How does an antibody hold a surface where acidic side chains crowd together, arginines stand close by, and hydrophobic footholds are small? That was the problem posed by a largely helical site on a nucleotidyltransferase domain protein from Tepidimonas.

The target was: MLGAVLRYEVESMDRDDILDTLRRQRALLAERFGVRAIALFGSQARGDATPSSDIDLLVELDPAHRTLRNYFQLRDHLQQALGSPVDMSTPDALKPAIRHRVQSEAIYA

The starting antibody Fv was: VH: QVQLVQSGAEVKKPGASVKVSCKASGYTFTDGYIHWVRQAPGQGLEWMGYINPKSGKAKYNEKFKGKATMTSDTSASTAYMELSSLRSDDTAVYYCARHSDSEYYGLIYWGQGTTVTVSS VL: DIVMTQSPSTLSASVGDRVTITCKASQSISLLLAWYQQKPGKAPKLLISDADKLQSGVPSRFSGSGSGTEFTLTISSLQPDDFATYFCQQDSGGPFTFGQGTKLEIK

Backbone model:
Amino acid sequence: MLGAVLRYEVESMDRDDILDTLRRQRALLAERFGVRAIALFGSQARGDATPSSDIDLLVELDPAHRTLRNYFQLRDHLQQALGSPVDMSTPDALKPAIRHRVQSEAIYA
Amino acid sequence: QVQLVQSGAEVKKPGASVKVSCKASGYTFTDGYIHWVRQAPGQGLEWMGYINPKSGKAKYNEKFKGKATMTSDTSASTAYMELSSLRSDDTAVYYCARHSDSEYYGLIYWGQGTTVTVSS
Amino acid sequence: DIVMTQSPSTLSASVGDRVTITCKASQSISLLLAWYQQKPGKAPKLLISDADKLQSGVPSRFSGSGSGTEFTLTISSLQPDDFATYFCQQDSGGPFTFGQGTKLEIK
């Protein structure tokens, strides 16, 4: 079994660390990327994440910032702030099959 | 207002240990992470790590793993950093620091610094 | 680790000058950069967060700019109180690293 070399050699962020980081960036996220609300969901929110788990974020954007350019710039920013791969979803992009589960487990920053 | 008050200067011999304290006031201690930053004489700033007082979990710069141990005592609103197996190149000023209460990034609240001198 | 390289290491200038200090990251850090001022015997003082957000109580002659890998701190008209050492710091996932510093000296 080949062990993957972690992208960084320090401890990955836990749920508290992720939420603290997002909360401390609320003004920047709103002003520069048009974020109205941001939430953690998935394995990180449930507390069953592994070191290889992505960070699942639910992001609500104001209409002026609903562009592909802003989406990828925001994702890249969050990946750097959190030090892990980020999977961003918007509420309207959630598949119907998972929408209830995502909404029930989401932790807003 | 937020204040971070550190313990006084220490003079130690090589091989000893030292425990620096950082007493916080003016906010709910468990609401803010405490960072530790060192500055060797005439040198720049080095981030050592932080502690989350709510969970007691610390995260370290790899350079300081095994050298530094960061803890907190929520009943005393105090963070601690212990340096073990001191060497002369551990001589530095050690700061505790904390992010703003606002939603902006950066270490805005700093302790006054604790000078640790390691000499034979 | 992300290496933060400041230039120049020492800058001599006169009161009234416009000065610029540059900080370069070894990889993109988006907007996750802060600037600090430090005077001898004192703790660092936060000037700018998030690359360009001036902290409350910091004179408006200070400004920051940049994103990605290159950032600048500008003092538009240097005052006597501004002679100090300046550090940038990246906050892009640990370990967080500082630049080596720029000492701003009176000419």
């Amino acid at each position: 079994m080949l062990g993957a070399v972690l992208r960084y050699e320090v401890e990955s962020m836990d749920r508290d660390d992720i939420l603290d980081t997002l909360r401390r960036q609320r003004a920047l996220l709103a002003e520069r990327f048009g974020v109205r609300a941001i939430a953690l969901f998935g394995s990180q929110a449930r507390g069953d994440a592994t070191p290889s788990s992505d960070i699942d974020l639910l992001v609500e954007l104001d209409p002026a910032h609903r562009t592909l350019r802003n989406y990828f710039q925001l994702r890249d920013h969050l990946q750097q702030a959190l030090g892990s791969p980020v999977d961003m979803s918007t509420p309207d992009a959630l598949k119907p099959a998972i929408r209830h589960r995502v909404q029930s487990e989401a932790i807003y920053a | 207002q937020v204040q971070l008050v550190q313990s006084g200067a220490e003079v130690k011999k090589p091989g000893a240990s030292v425990k620096v304290s950082c007493k916080a006031s003016g906010y709910t201690f468990t609401d803010g992470y405490i960072h530790w930053v060192r500055q060797a004489p005439g040198q720049g700033l080095e981030w050592m790590g932080y502690i989350n007082p709510k969970s007691g979990k610390a995260k370290y710069n790899e350079k300081f793993k095994g050298k530094a141990t960061m803890t907190s005592d929520t009943s005393a609103s105090t963070a601690y950093m212990e340096l073990s197996s001191l060497r002369s190149d551990d001589t530095a000023v050690y700061y505790c620091a904390r992010h703003s209460d606002s939603e902006y990034y950066g270490l805005i609240y700093w302790g006054q610094g604790t000078t640790v001198t390691v000499s034979s | 680790d992300i290496v933060m390289t400041q230039s120049p290491s020492t800058l001599s200038a006169s009161v009234g000058d416009r000065v610029t200090i540059t900080c370069k990251a070894s990889q993109s850090i988006s907007l996750l950069l802060a600037w600090y001022q430090q005077k001898p015997g004192k703790a660092p003082k936060l000037l700018i967060s998030d690359a360009d957000k001036l902290q409350s109580g910091v004179p408006s002659r200070f400004s920051g700019s940049g994103s990605g890998t290159e950032f600048t701190l500008t003092i538009s008209s240097l005052q006597p109180d501004d002679f100090a050492t300046y550090f940038c710091q990246q906050d892009s996932g640990g370990p967080f690293t500082f630049g080596q510093g720029t000492k701003l000296e009176i000419k």

Every structure and outcome here came from computation, with no assay behind it. Binder residues carry HC or LC, for heavy or light chain, and are numbered sequentially along each; unprefixed residues are the target's. Each round mutated the incumbent, the best design so far, and only improvements were carried forward.

Round one paired HC p.Tyr33Arg with LC p.Pro95Arg. The CDR-H1 tyrosine had hydrogen-bonded to Asp17 and rested against Asp20, while the CDR-L3 proline grazed Val10. The pair was predicted to be highly beneficial for binding and was kept. HC Arg33 formed a salt bridge with Asp20 and a hydrogen bond with Thr21, whereas LC Arg95 only brushed Glu11. Charge pairing plausibly helped, though neither mutation was isolated.

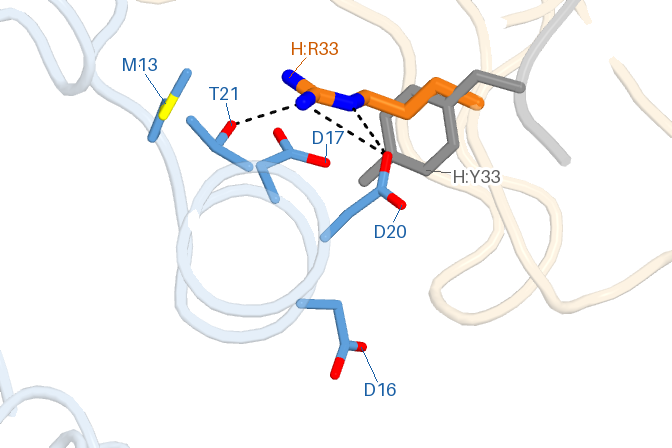
HC p.Tyr33Arg is shown near Asp17, Asp20 and Thr21, with the old side chain gray, the new one orange and target residues blue. Dashes in these pictures mark polar contacts in a single prediction; the description keeps to bonds found in a majority of the models.

Round two, HC p.Glu103Asp, shortened a CDR-H3 side chain lying against Arg26 and Ala27. It did not appreciably alter the modelled association. Aspartate retained only the Ala27 contact, suggesting that packing against Arg26 mattered little.

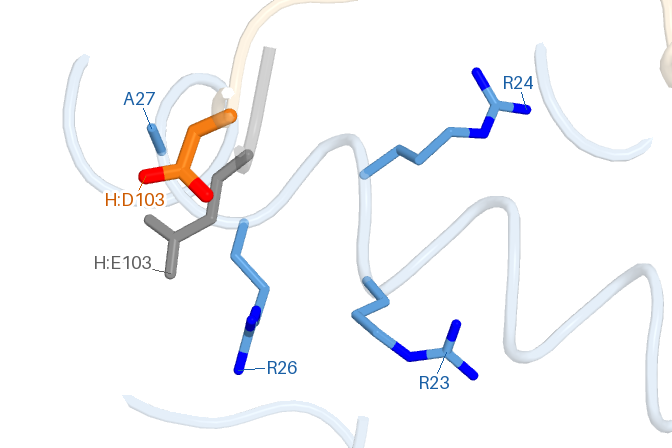
HC p.Glu103Asp is shown beside Arg26 and Ala27.

Round three combined HC p.Arg33Tyr, at Asp20's salt-bridge partner, with HC p.Ser100Asp, where the CDR-H3 backbone had bonded to Arg24. Predicted binding was impaired. The tyrosine hydrogen-bonded to Asp17 but offered no charge, and the aspartate found no lasting partner; either could have been responsible.

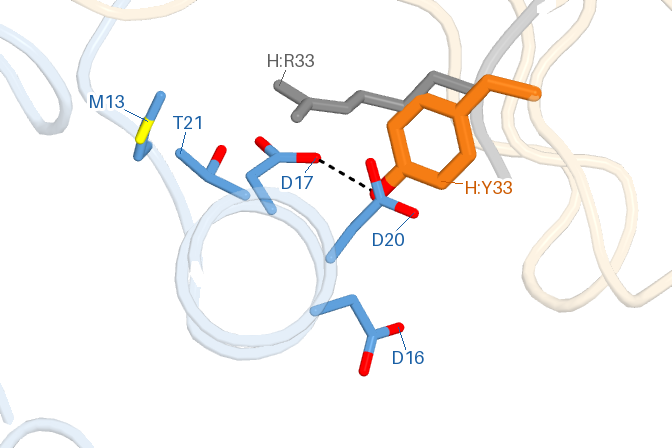
HC p.Arg33Tyr is shown near Asp17, Asp20 and Thr21.

Round four brought HC p.Gly32Tyr, HC p.Tyr50Met and LC p.Ser28Lys. The glycine had grazed Asp20 and Arg24, the CDR-H2 tyrosine had hydrogen-bonded to Asp17, and the serine had brushed Gln80. Between incumbent and variant, neither was the better predicted binder. HC Tyr32 made no stable contact and HC Met50 scarcely reached Asp17, but LC Lys28 paired with Asp76, so gains and losses may have cancelled.

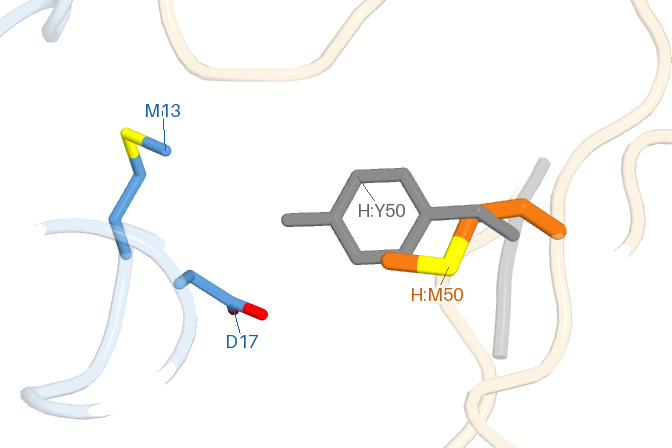
HC p.Tyr50Met is shown beside Met13 and Asp17.

Round five, HC p.Lys59His, changed a CDR-H2 lysine resting on Glu11. It seemed to leave computed affinity lower. Histidine kept that contact and hydrogen-bonded to Asp17, but HC Tyr104 lost its backbone bond to Arg24. Giving up positive charge near an acidic loop may also have hurt.

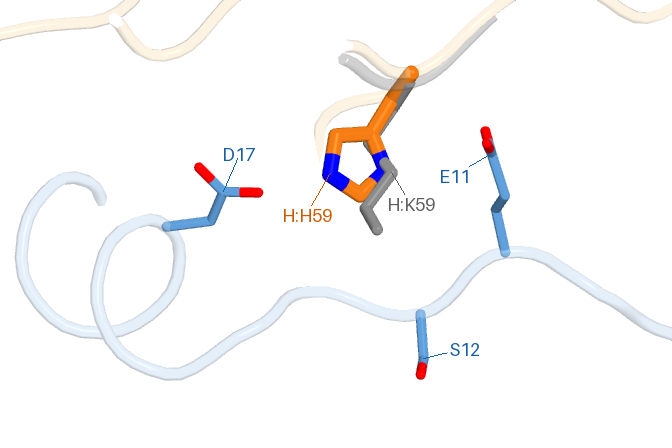
HC p.Lys59His is shown with Glu11, Ser12 and Asp17.

Round six tested HC p.Arg33His alone, replacing the partner of Asp20 and Thr21. It was predicted to be strongly detrimental to binding. Histidine, shorter and mostly neutral, managed just a hydrogen bond to Asp17. In this background, arginine's reach and charge apparently mattered.

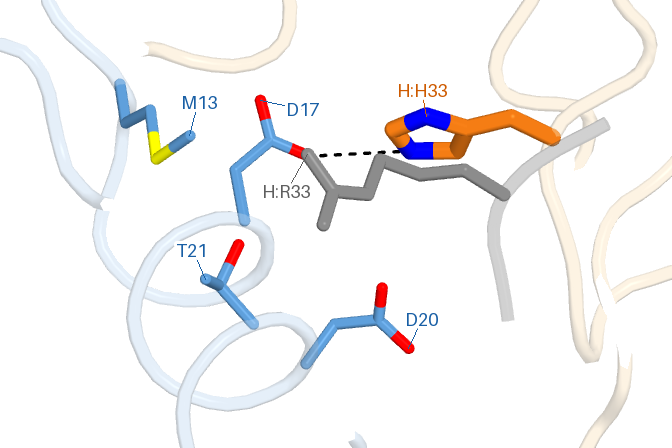
HC p.Arg33His is shown near Asp17, Asp20 and Thr21.

Round seven, HC p.Tyr50Arg, exchanged a ring that both leaned on and hydrogen-bonded to Asp17. It weakened the modelled association. HC Arg50 and HC Arg33 now both formed salt bridges with Asp17, and the latter released Thr21. Perhaps added charge could not make up for that rearrangement.

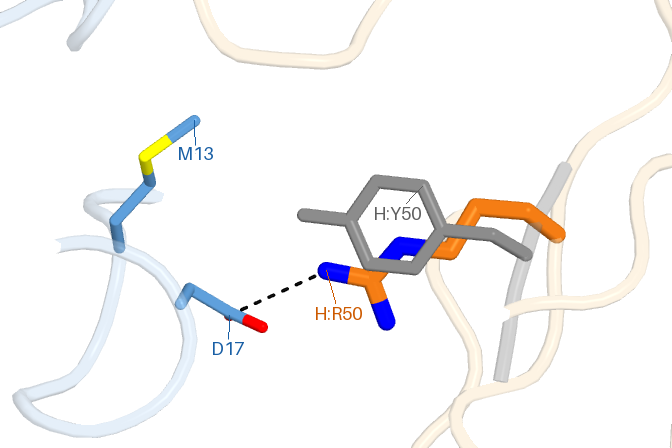
HC p.Tyr50Arg is shown beside Met13 and Asp17.

Round eight, HC p.Glu103Gly, removed the side chain lying against Arg26 and Ala27. Predicted binding improved, and this variant became the incumbent. Glycine made backbone-to-backbone hydrogen bonds with Arg26, Ala27 and Leu28, while HC Tyr104 settled onto Leu28 and HC Asp101 paired with Arg24. Having no side chain probably let the loop approach the helix more closely than either acid had allowed.

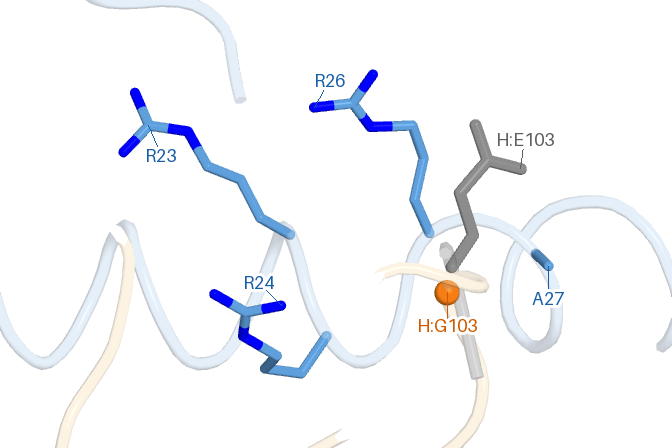
HC p.Glu103Gly is shown with Arg24, Arg26 and Ala27.

Round nine joined HC p.Ser55Arg in CDR-H2 to LC p.Leu31Glu in CDR-L1, at positions touching Asp16 and Arg32 respectively. The better predicted binder was the incumbent, by far. Both new residues formed salt bridges with those neighbours, but HC Arg55 also approached Arg15. Repulsion there, or the cost of stripping water from the charges, may have outweighed the pairing.

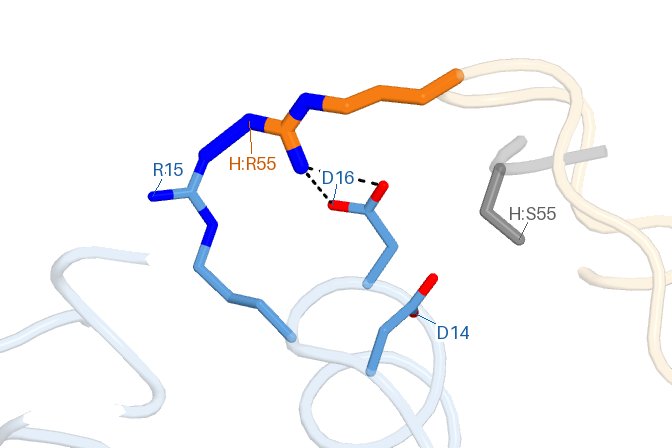
HC p.Ser55Arg is shown near Asp14, Arg15 and Asp16.

Round ten tried HC p.Asn52Arg with LC p.Leu32Thr. The asparagine had hydrogen-bonded to Asp17, and the leucine had nestled against His77, Gln80 and Ala81. Computed affinity came out much lower. HC Arg52 gained a salt bridge to Asp17, but HC Tyr50 lost its packing there, and the smaller threonine hardly reached the target. Lost packing on either chain could have explained it.

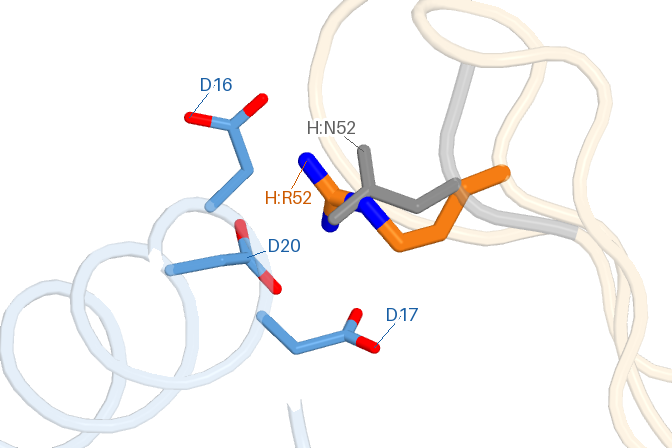
HC p.Asn52Arg is shown among Asp16, Asp17 and Asp20.

Round eleven introduced HC p.Arg33Tyr and HC p.Lys57Phe, at residues salt-bridged to Asp20 and Asp14 respectively. The pair was expected to be very detrimental to binding. Tyrosine hydrogen-bonded to Asp17 and Asp20, while phenylalanine held nothing consistently. Withdrawing both charges from this acidic patch was probably costly.

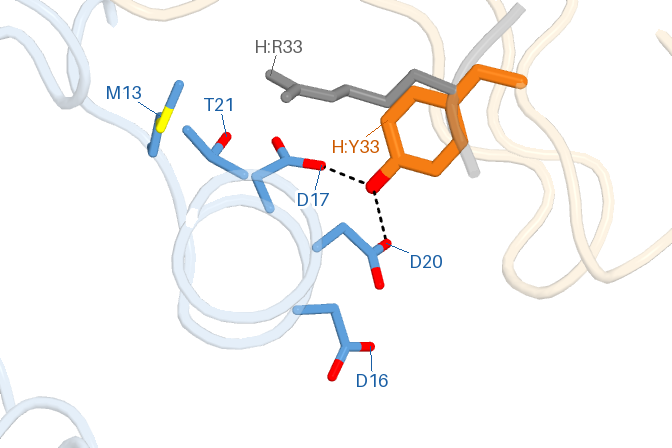
HC p.Arg33Tyr is shown with Asp17, Asp20 and Thr21.

Round twelve combined HC p.Gly32Asp and HC p.His99Gln; the glycine had skimmed Asp20 and Arg24, and the histidine had lain against Arg24. Together they greatly weakened the modelled association. Both newcomers engaged Arg24, by salt bridge and hydrogen bond respectively, yet HC Arg33 lost its backbone bond and packing with Asp20 and sat near Arg24's like charge. That disturbance may have been the cause.

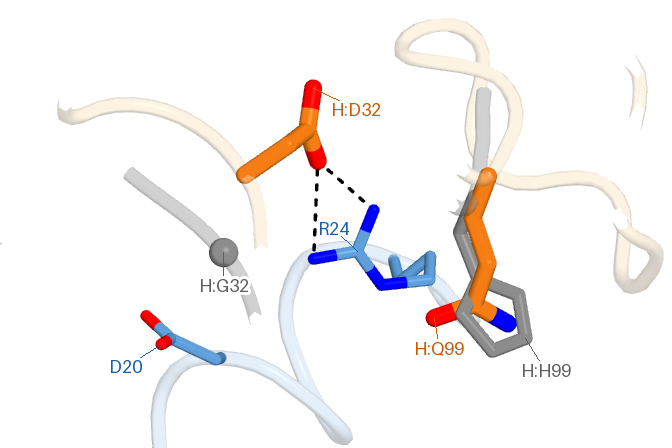
HC p.His99Gln and HC p.Gly32Asp are shown beside Asp20 and Arg24.

Round thirteen brought HC p.Arg33Tyr, HC p.Tyr105Asn and LC p.Lys53Tyr. The arginine had held Asp20 and Thr21, the CDR-H3 tyrosine had grazed Arg24 and Gln25, and the CDR-L2 lysine had brushed Glu31. Predicted binding improved, and all three were kept. HC Tyr33 hydrogen-bonded to Asp17 and the backbone of Asp16 and Asp17, HC Asn105 bonded to Arg24, and LC Tyr53 had no regular partner. HC Lys59 also engaged Ser12 and Asp17. Since HC Tyr33 had fared poorly in other company, its value seemed to depend on context; no single mutation could claim the gain.

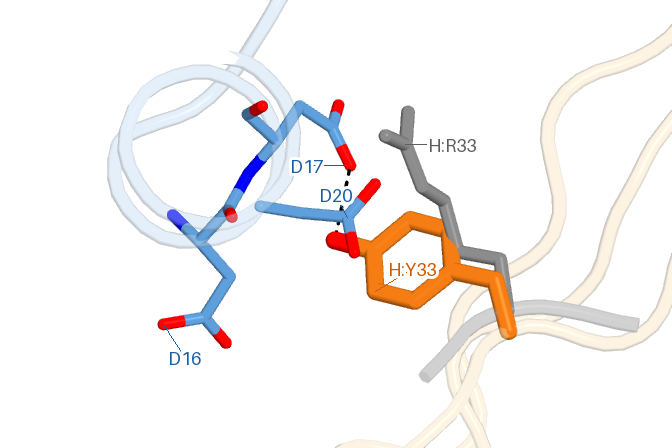
HC p.Arg33Tyr is shown near Asp16, Asp17 and Asp20, with the old binder laid onto the new pose.

Round fourteen applied HC p.Gly103Tyr and HC p.Asn105Tyr, where glycine had bonded to the backbone from Arg26 to Leu28, and asparagine to Arg24. Of the two designs, the incumbent was much the better predicted binder. HC Tyr103 merely leaned on Ala27, and HC Tyr105 made no persistent contact. The bulky rings presumably denied the loop its close hydrogen bonding.

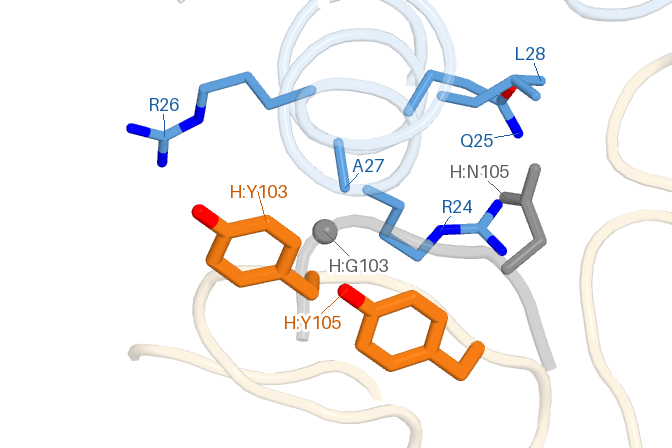
HC p.Gly103Tyr and HC p.Asn105Tyr are shown along the stretch from Arg24 to Leu28.

Round fifteen paired HC p.Tyr33His, at the ring contacting Asp16, Asp17 and Asp20, with HC p.Lys57Ser, at a lysine now just grazing Asp14. This seemed to leave computed affinity about where it was. Histidine preserved an Asp17 hydrogen bond and Asp20 packing, and serine bonded to Asp14, which together apparently sufficed.

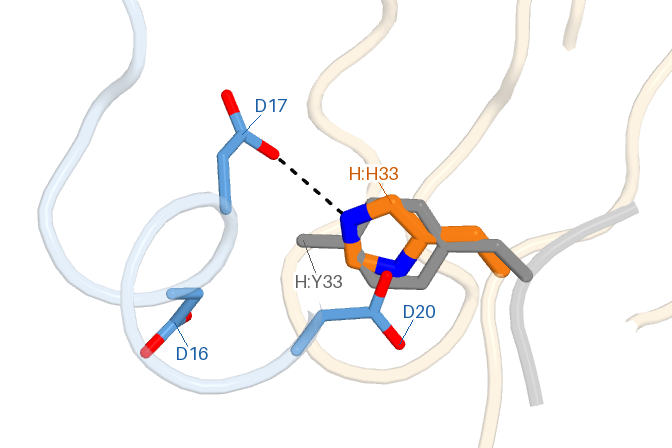
HC p.Tyr33His is shown among Asp16, Asp17 and Asp20.

Round sixteen, LC p.Gly93Ser, added a side chain where the CDR-L3 backbone bonded to that of Gln80 and Ala81. It was predicted to be roughly neutral for binding. Serine kept those bonds, suggesting there was room for a small side chain.

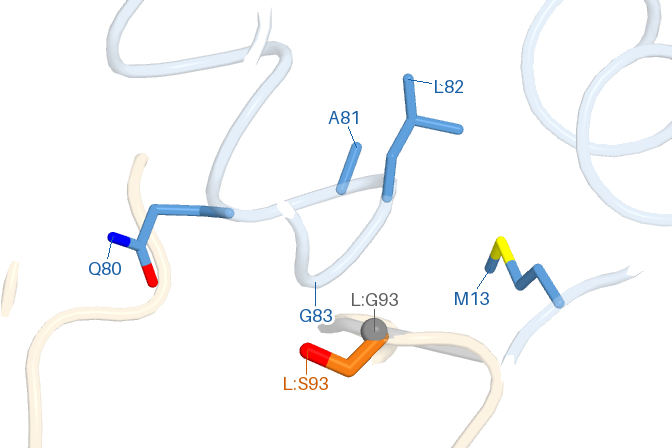
LC p.Gly93Ser is shown beside Gln80 and Ala81.

Round seventeen tried HC p.Lys59Tyr with HC p.Asn105His. The lysine had touched Glu11, bonded to the Ser12 backbone and paired with Asp17; the asparagine had held Arg24. The mutations sharply weakened the modelled association. Tyrosine still touched Glu11 but traded the salt bridge for a hydrogen bond and packing, while histidine turned to Gln25. Either exchange could have been to blame.

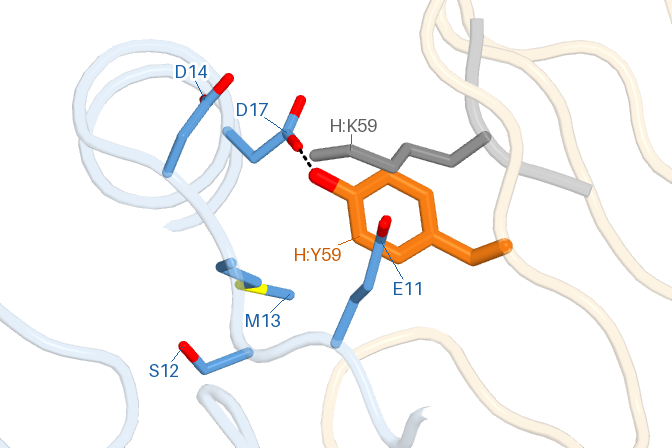
HC p.Lys59Tyr is shown with Glu11, Ser12 and Asp17.

The best design overall was that of round thirteen, predicted to bind far better than the start, with a confidently modelled interface. It carried HC p.Glu103Gly, HC p.Tyr105Asn, LC p.Lys53Tyr and LC p.Pro95Arg, with HC Tyr33 as it began.

Its sequence was: VH: QVQLVQSGAEVKKPGASVKVSCKASGYTFTDGYIHWVRQAPGQGLEWMGYINPKSGKAKYNEKFKGKATMTSDTSASTAYMELSSLRSDDTAVYYCARHSDSGYNGLIYWGQGTTVTVSS VL: DIVMTQSPSTLSASVGDRVTITCKASQSISLLLAWYQQKPGKAPKLLISDADYLQSGVPSRFSGSGSGTEFTLTISSLQPDDFATYFCQQDSGGRFTFGQGTKLEIK

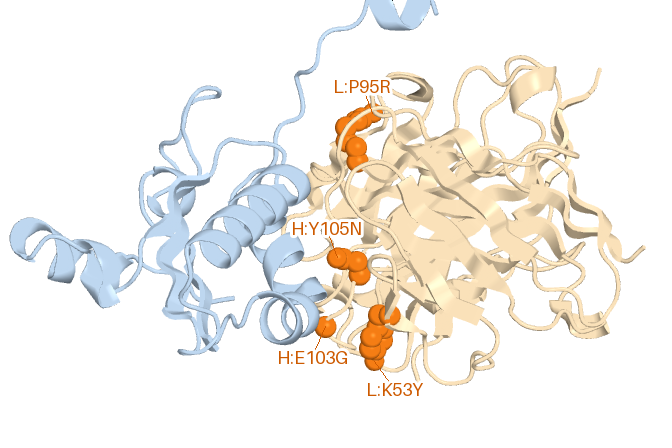
The whole final complex is shown with the target pale blue, the binder pale orange and side chains that differ from the start as orange spheres.

So what did this target want? Along the helix from Arg24 to Leu28, the predictions favored a close-fitting CDR-H3: glycine at HC 103, the one improvement isolated, beside HC Tyr104 for packing and, less certainly, a compact hydrogen-bonding asparagine at HC 105. Around Asp17 they favored HC Tyr50, HC Asn52 and a positive HC Lys59. HC 33 needed a hydrogen-bond donor suited to its surroundings, arginine in one setting and tyrosine or histidine in another. On the other chain, the favored design used LC Leu31 and LC Leu32 for hydrophobic packing, LC Asp52 and LC Asp91 to meet Arg32 and Arg24, and a small residue at LC 93 for backbone bonds.

The predictions argued against bulky rings at HC 103 and HC 105 together, and against loading CDR-H2 with arginine: every such variant gained a salt bridge and still ranked lower.